# Mutations in a minibinder against the flagellar assembly protein FliH

Target, FliH from Lactobacillaceae: MSNNILKQQAMPLHGKKVGIKTADFVPQIKKQNPQLTALDAKLAHQTAAYQQKLKQLKAEMLVDAKQKAAEIKQEAYDSGYAQGKKDGYQEAVTKGQQKMAPLVKQAQDNVEQSLAESKQYLAEKQDEITSFAVQLAEIILKTQLELTPEKITAILSPLLFELEKPDEVLMVWANSAYHESLTTKLEQVKEEISDLRYIIFDDDSLNALQLRVESNESVVDIDIKKELQGFLEQL

Starting design, an 85-residue minibinder: GDDERRRRKRRYLIRAFILLFLAEAVIKYFPGNPGHGRAALLVIRLFIEALETVDDDPELRAARERLERAAAELQAAVDEWERRR

Modelled complex:
Amino acid sequence: MSNNILKQQAMPLHGKKVGIKTADFVPQIKKQNPQLTALDAKLAHQTAAYQQKLKQLKAEMLVDAKQKAAEIKQEAYDSGYAQGKKDGYQEAVTKGQQKMAPLVKQAQDNVEQSLAESKQYLAEKQDEITSFAVQLAEIILKTQLELTPEKITAILSPLLFELEKPDEVLMVWANSAYHESLTTKLEQVKEEISDLRYIIFDDDSLNALQLRVESNESVVDIDIKKELQGFLEQL
Amino acid sequence: GDDERRRRKRRYLIRAFILLFLAEAVIKYFPGNPGHGRAALLVIRLFIEALETVDDDPELRAARERLERAAAELQAAVDEWERRR
């Protein structure tokens, strides 16, 4: 059973032992012939010397085998320790990286969301500032038109450019406070467009920021508040 | 068509004239308040930018140029009012 996979037993398997079974073959000592006794003693001495040398060789081989086994054990221990230390370090780095990956992703997602929220907040603040500026502009214009009604005629100028061919009647609805200013302006325009015909309707349901201008081709409702707000909606 | 373009042009010209009047009103009738000037400048400059996208028409270009001059005048007034505070 030399190194085969058959069952392990305490007895040697097919191994031959170079049998030095000299203990079984030691002659019995009897009263002896002196010459035979001397030969037997010389043979016994040589046999004992030979056996002693074999014992010494076996002892030396055993010491050498133990020393080599100890060296192999130490080398295996040192190699296993170095490999275990290296493997432990690499595993710790890998596990650390695996734990970090979801935290990095979560942090990146949080940054992206925070940036999106900041952009929305800034856009809302721009809208608030612009709305406030428009509301202030409406108040300024309303106050000024109440103090100087004749300035309303500046808003008519774009509509009057479209009347370069005055084959129609221009109808203007406005607050009665604007009547004289509108008459003066339209009479000035008649100096340039002599065929201009117009009718001014007083409509006190219109506020200071409102006019209606009507011709055959168009009806234009002018509301300064709505014009300013309509501009914001285009932004 | 042509009718829609004319209506759009008219609307932009009305708005430009309203803003020209606003700039005049701030300078002449509400002097000394940089807040009013800055509010008017914001609206005017936003509209000037909008006109740049549609100012193929000579009248719209002329209105934009008038608004740019009015904004520059108003800015100078605001700077003066801020120095006086």

The site on FliH was largely helical and nonpolar, with charged and polar residues such as Q144, K151, E162 and E227 among the hydrophobic ones. Binder helix 1 lay against target residues including I140, L141, I155, P158 and I224, while helix 2 met I129, A133, L136, F231 and L235. All structures and binding effects described here were computed rather than measured. Each step was made on the running best, initially the starting design, and compared with it.

## Step 1: L22M

L22M, in helix 1, scored below the running best and was dropped. The leucine had sat against target A137, I140 and L141, whereas the methionine variant had no reliable bound pose. Both side chains are hydrophobic, so this patch may prefer the compact, branched shape of leucine.

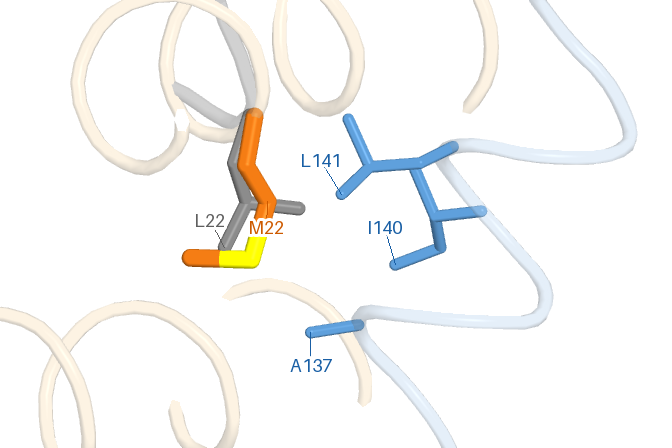
L22M near target A137, I140 and L141, with the old side chain in gray, the new one in orange and target residues in blue. In every panel, a dashed line is a polar contact in that particular model; the text follows the consensus of the predictions, so the two can differ.

## Step 2: A25M

A25M was expected to give a weaker binder and was not kept. The helix 1 alanine had rested against target Q144, and the variant could not be placed with confidence. Where a methyl group already reaches the target, there is probably little room for methionine.

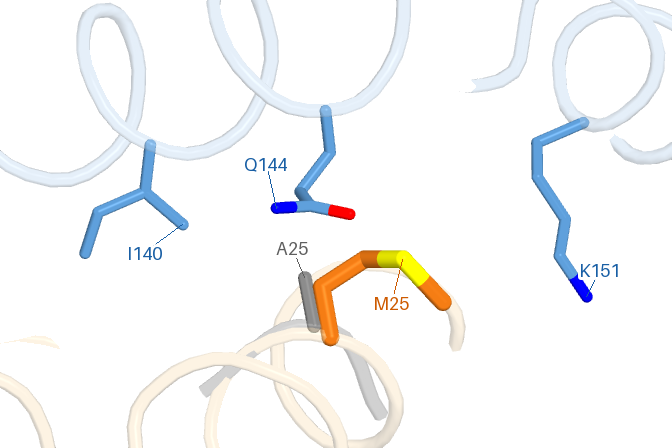
A25M beside target I140, Q144 and K151.

## Step 3: E24Y

With E24Y, the design scored below the running best, which stayed in place. The helix 1 glutamate had formed a salt bridge with target K151. Neutral tyrosine cannot supply that charge pairing, a plausible cause of the decline, although the new complex was too uncertain to inspect.

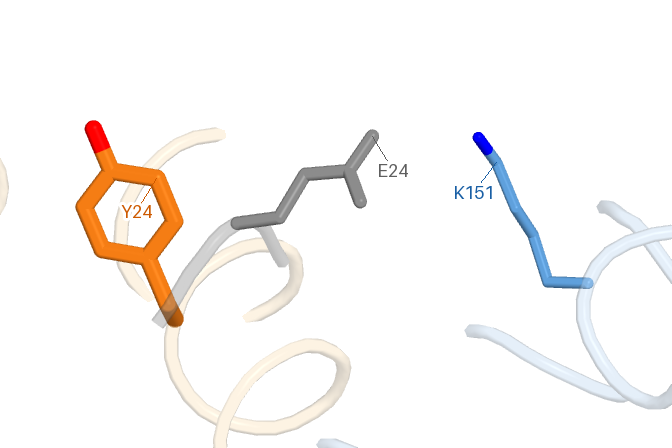
E24Y overlaid on the earlier design's pose, with target K151.

## Step 4: L46D

The helix 2 mutation L46D was expected to weaken binding and was set aside. Leucine had made a nonpolar contact with target L235, and no dependable pose emerged for aspartate. A short, charged side chain would likely lose that packing and be poorly hydrated there.

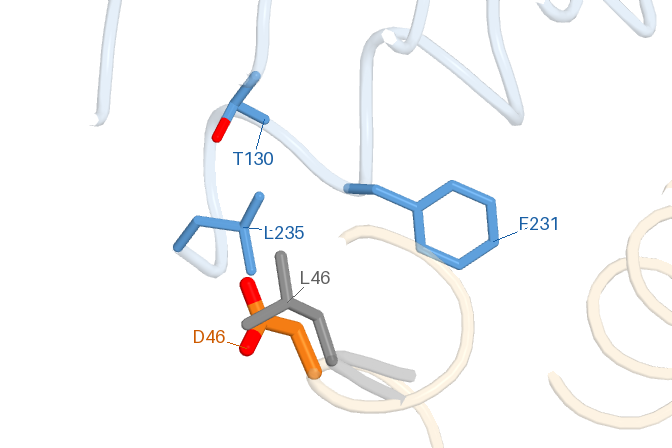
L46D among target T130, F231 and L235.

## Step 5: R15S

R15S scored about level with the running best and was not carried forward. From helix 1, arginine had formed a salt bridge with target E227, lain against F231 and hydrogen-bonded to Q234. Serine made only a hydrogen bond to E227, suggesting that the arginine's wider contacts brought little net benefit.

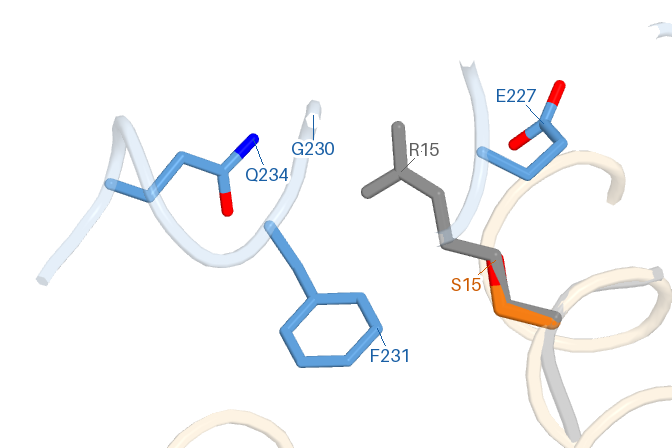
R15S with target E227, F231 and Q234.

## Step 6: I18K

The I18K variant was expected to be a far weaker binder and was discarded. The helix 1 isoleucine had nestled among target I155, I224, E227 and L228; with lysine, the binder had no trustworthy placement. Burying a charge in these mostly hydrophobic surroundings probably cost more than the nearby E227 could repay.

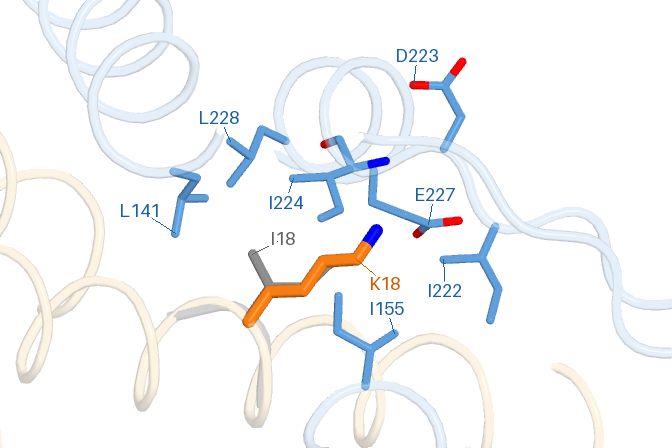
I18K superimposed on the earlier design's pose, near target I155, I224, E227 and L228.

## Step 7: R15Y

R15Y scored below the running best, so arginine stayed. The model did not establish what replaced its contacts with target E227, F231 and Q234. Because serine had been tolerated, the bulk of a rigid ring was a likelier problem than the loss of arginine.

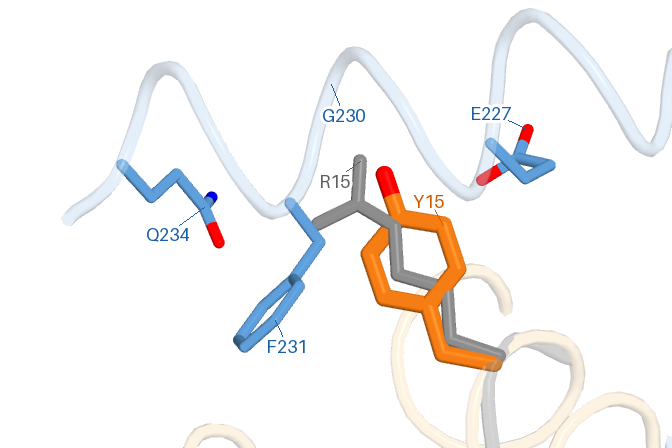
R15Y laid onto the earlier design's pose, beside target E227, F231 and Q234.

## Step 8: F17W

F17W left predicted binding about unchanged and was not adopted. At this helix 1 position, both phenylalanine and tryptophan leaned on target P158. Aromatic rings often sit well against proline, but the larger ring apparently added nothing useful.

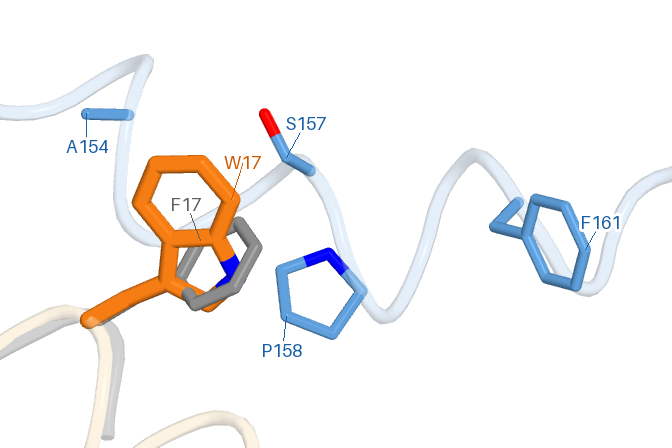
F17W near target A154, S157, P158 and F161.

## Step 9: L42Q

The L42Q variant scored on a par with the running best, and leucine was retained. Glutamine kept this helix 2 position in contact with target I129. Its methylene groups may have been enough for a contact that did not require a fully nonpolar residue.

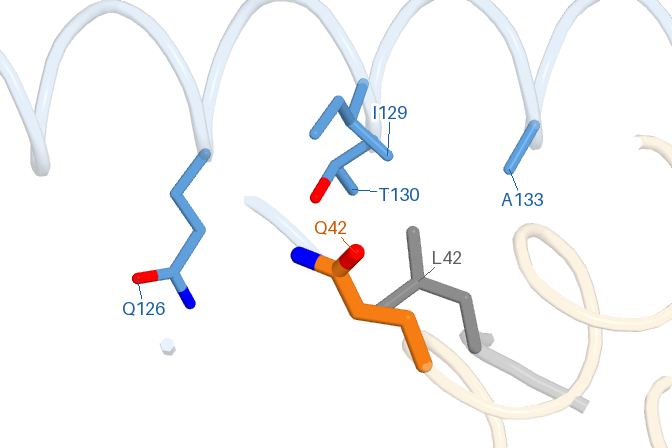
L42Q with target Q126, I129, T130 and A133.

## Step 10: A39L

A39L, also in helix 2, was expected to bind about as well as the running best and was not kept. Alanine had touched target A133 and L136, and leucine reached F132 as well. Elsewhere, binder Y29 gained target L147, but binder H36, L42 and V43 lost target I140, I129 and A133, respectively. These gains and losses may have cancelled out.

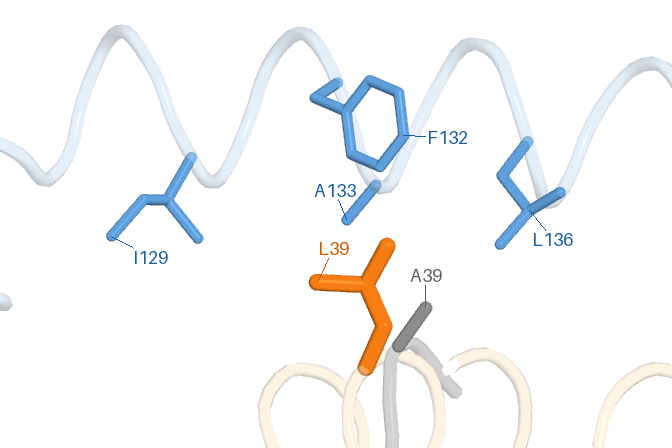
A39L beside target F132, A133 and L136.

## Step 11: V26F

Weaker binding was predicted for V26F, and the mutation was dropped. The helix 1 valine had lain against target I140, while the variant's pose was uncertain. Phenylalanine preserved the nonpolar character, which points to crowding as a possible cause.

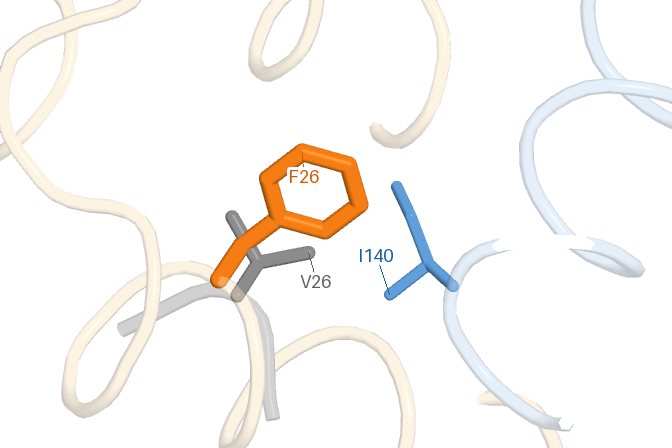
V26F next to target I140.

## Step 12: F47Y

F47Y scored much the same as the running best and did not replace it. Either ring, projecting from helix 2, met target F231. The added hydroxyl seemed neither to disturb nor to improve this aromatic pairing.

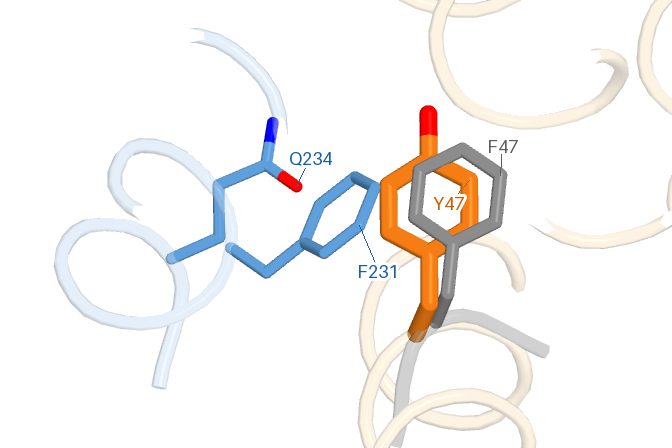
F47Y with target F231 and Q234.

## Step 13: R10E+Y12R+F30I+L46D

R10E+Y12R+F30I+L46D scored far below the running best and was rejected. In helix 1, R10 had paired with target E162 and touched L159 and V220, while Y12 had hydrogen-bonded to target Q234. The binder's loop residue F30 had met target I140 and T143, and binder L46 had met L235.

No reliable complex was obtained. L46D had been unfavorable alone, and glutamate at position 10 may have repelled E162, but the individual effects could not be separated.

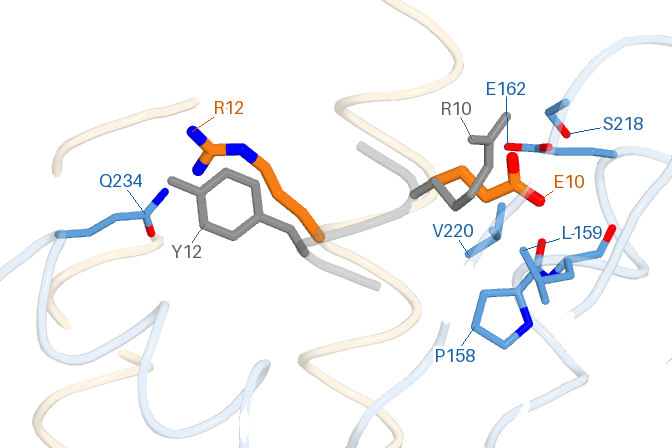
R10E and Y12R overlaid on the earlier design's pose, with target L159, E162, V220 and Q234.

## Step 14: V43L

The V43L variant was expected to be a far stronger binder and became the running best. In helix 2, valine had contacted target A133, V134 and F231. Leucine kept A133 and V134 and reached L232 in place of F231, while binder L42 gained target T130. The slightly longer side chain probably filled this hydrophobic space better, and leucine's greater preference for helices may also have helped.

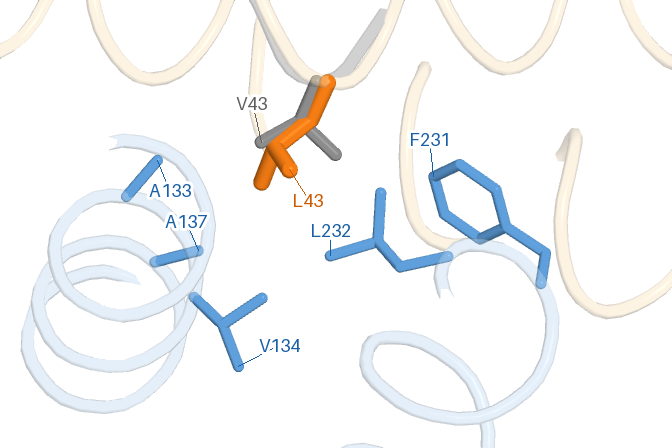
V43L among target A133, V134, F231 and L232.

## Step 15: R10I+F21L+E24Y+L46D

Added to the V43L design, R10I+F21L+E24Y+L46D was expected to give a much weaker binder and was discarded. Binder R10 and E24 had formed salt bridges with target E162 and K151. The F21 ring in helix 1 had lain among target L141, Q144, L145 and K151, and binder L46 against L235.

The variant could not be positioned reliably. E24Y and L46D had each scored lower alone, so the result said little about R10I or F21L individually.

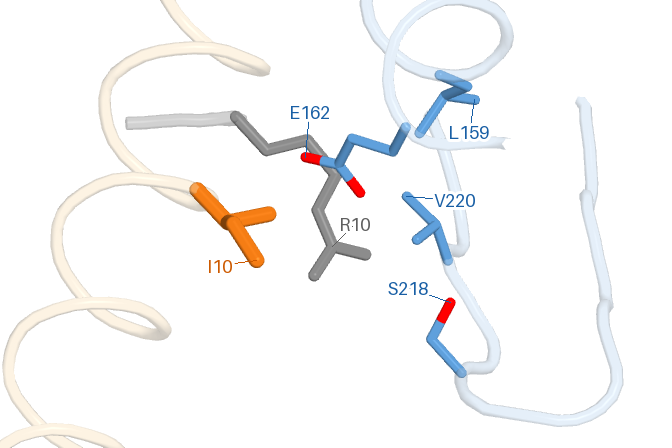
R10I superimposed on the earlier design's pose, near target L159, E162 and V220.

## Step 16: F17N

F17N scored above the running best and was carried forward with V43L. Phenylalanine had rested on target S157 and P158. Asparagine instead hydrogen-bonded to the backbone of A154 and packed against I155. Since tryptophan had made little difference earlier, a well-placed polar bond appeared to be worth more here than aromatic surface.

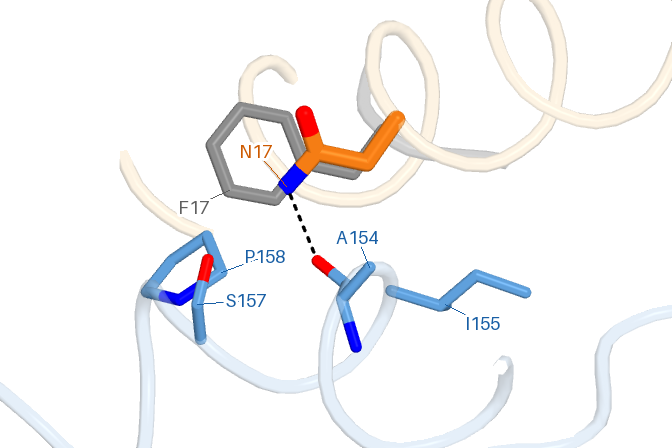
F17N with target A154, I155, S157 and P158.

## Step 17: R11E+L13R+R15D+L22F

With R11E+L13R+R15D+L22F, the design scored far below the running best, which remained F17N+V43L. In helix 1, R11 and R15 had both formed salt bridges with target E227. Binder L13 had touched target P158, and binder L22 had met A137, I140 and L141.

The new contacts were unresolved. The acidic residues may have repelled E227, arginine may have suited the proline contact poorly, and phenylalanine may have crowded the patch where methionine had also fared worse. No single mutation could be blamed.

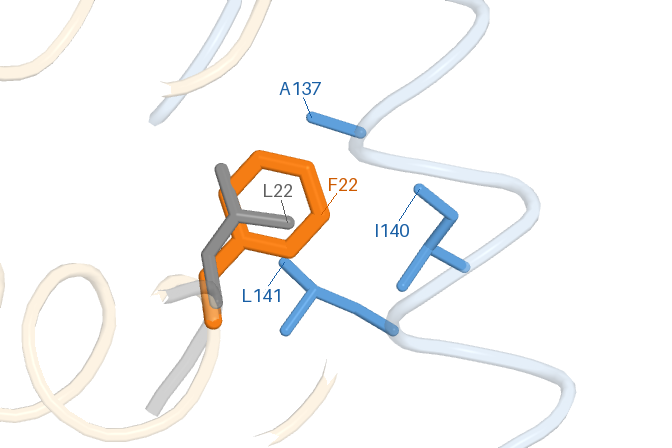
L22F laid onto the earlier design's pose, beside target A137, I140 and L141.

## Step 18: R10V+R15V+I18A+A50L

R10V+R15V+I18A+A50L was expected to yield a stronger binder, and all four mutations were kept. The valines gave up the arginines' salt bridges but stayed in contact, V10 with target P158, L159 and E162, and V15 with target E227 and F231. Binder A18 only grazed target L141, I155 and I224, where isoleucine had packed against I155, I224, E227 and L228.

In helix 2, A50 had lacked a consistent partner, whereas L50 reached target F231 and L235. Binder I14 and L19 gained target L156 and L228, respectively, and binder F30 lost T143. The added nonpolar packing may have outweighed the losses, but no variant isolated any of these mutations.

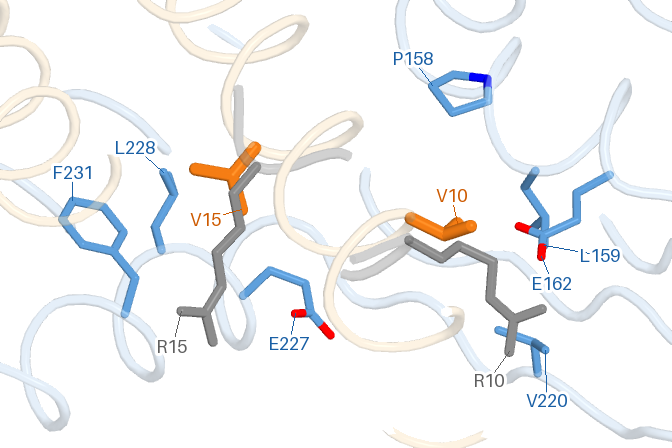
R10V and R15V with target P158, L159, E162, E227 and F231.

## The design with R10V+R15V+F17N+I18A+V43L+A50L

The best design of the series combined the mutations of steps 14, 16 and 18. It was expected to be a far stronger binder than the start, and its interface was modelled with confidence.

Final sequence: GDDERRRRKVRYLIVANALLFLAEAVIKYFPGNPGHGRAALLLIRLFIELLETVDDDPELRAARERLERAAAELQAAVDEWERRR

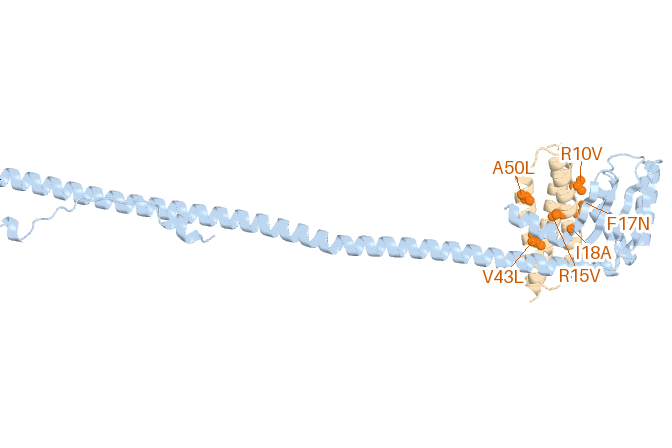
The whole final complex, with the target in pale blue, the binder in pale orange and side chains that differ from the start as orange spheres.

## What the predictions favored against FliH

The predictions favored a mostly hydrophobic two-helix face with side chains sized to fit. On binder helix 2, the clearest preference was for leucine at 43, against target A133, V134 and L232. Binder L46, an aromatic residue at 47 and L50 covered the area around target F231 and L235. On helix 1, F21 and L22 packed around target L141, and L22, A25 and V26 were each preferred to the longer or bulkier replacements tried.

The favored polar groups were binder N17, bonded to the target A154 backbone, and binder E24, paired with target K151. Arginine was dispensable at binder position 15 and, in combination with other mutations, at 10. Position 18 suited nonpolar residues, including alanine within the final combination, while 39 tolerated leucine and 42 glutamine.

The changes to avoid in the binder, on these predictions, were charged residues at 18 or 46, loss of the acid at 24, tyrosine at 15, and longer or bulkier side chains at 22, 25 or 26. Acidic residues facing target E162 or E227 also looked unfavorable, although they were tested only alongside other mutations.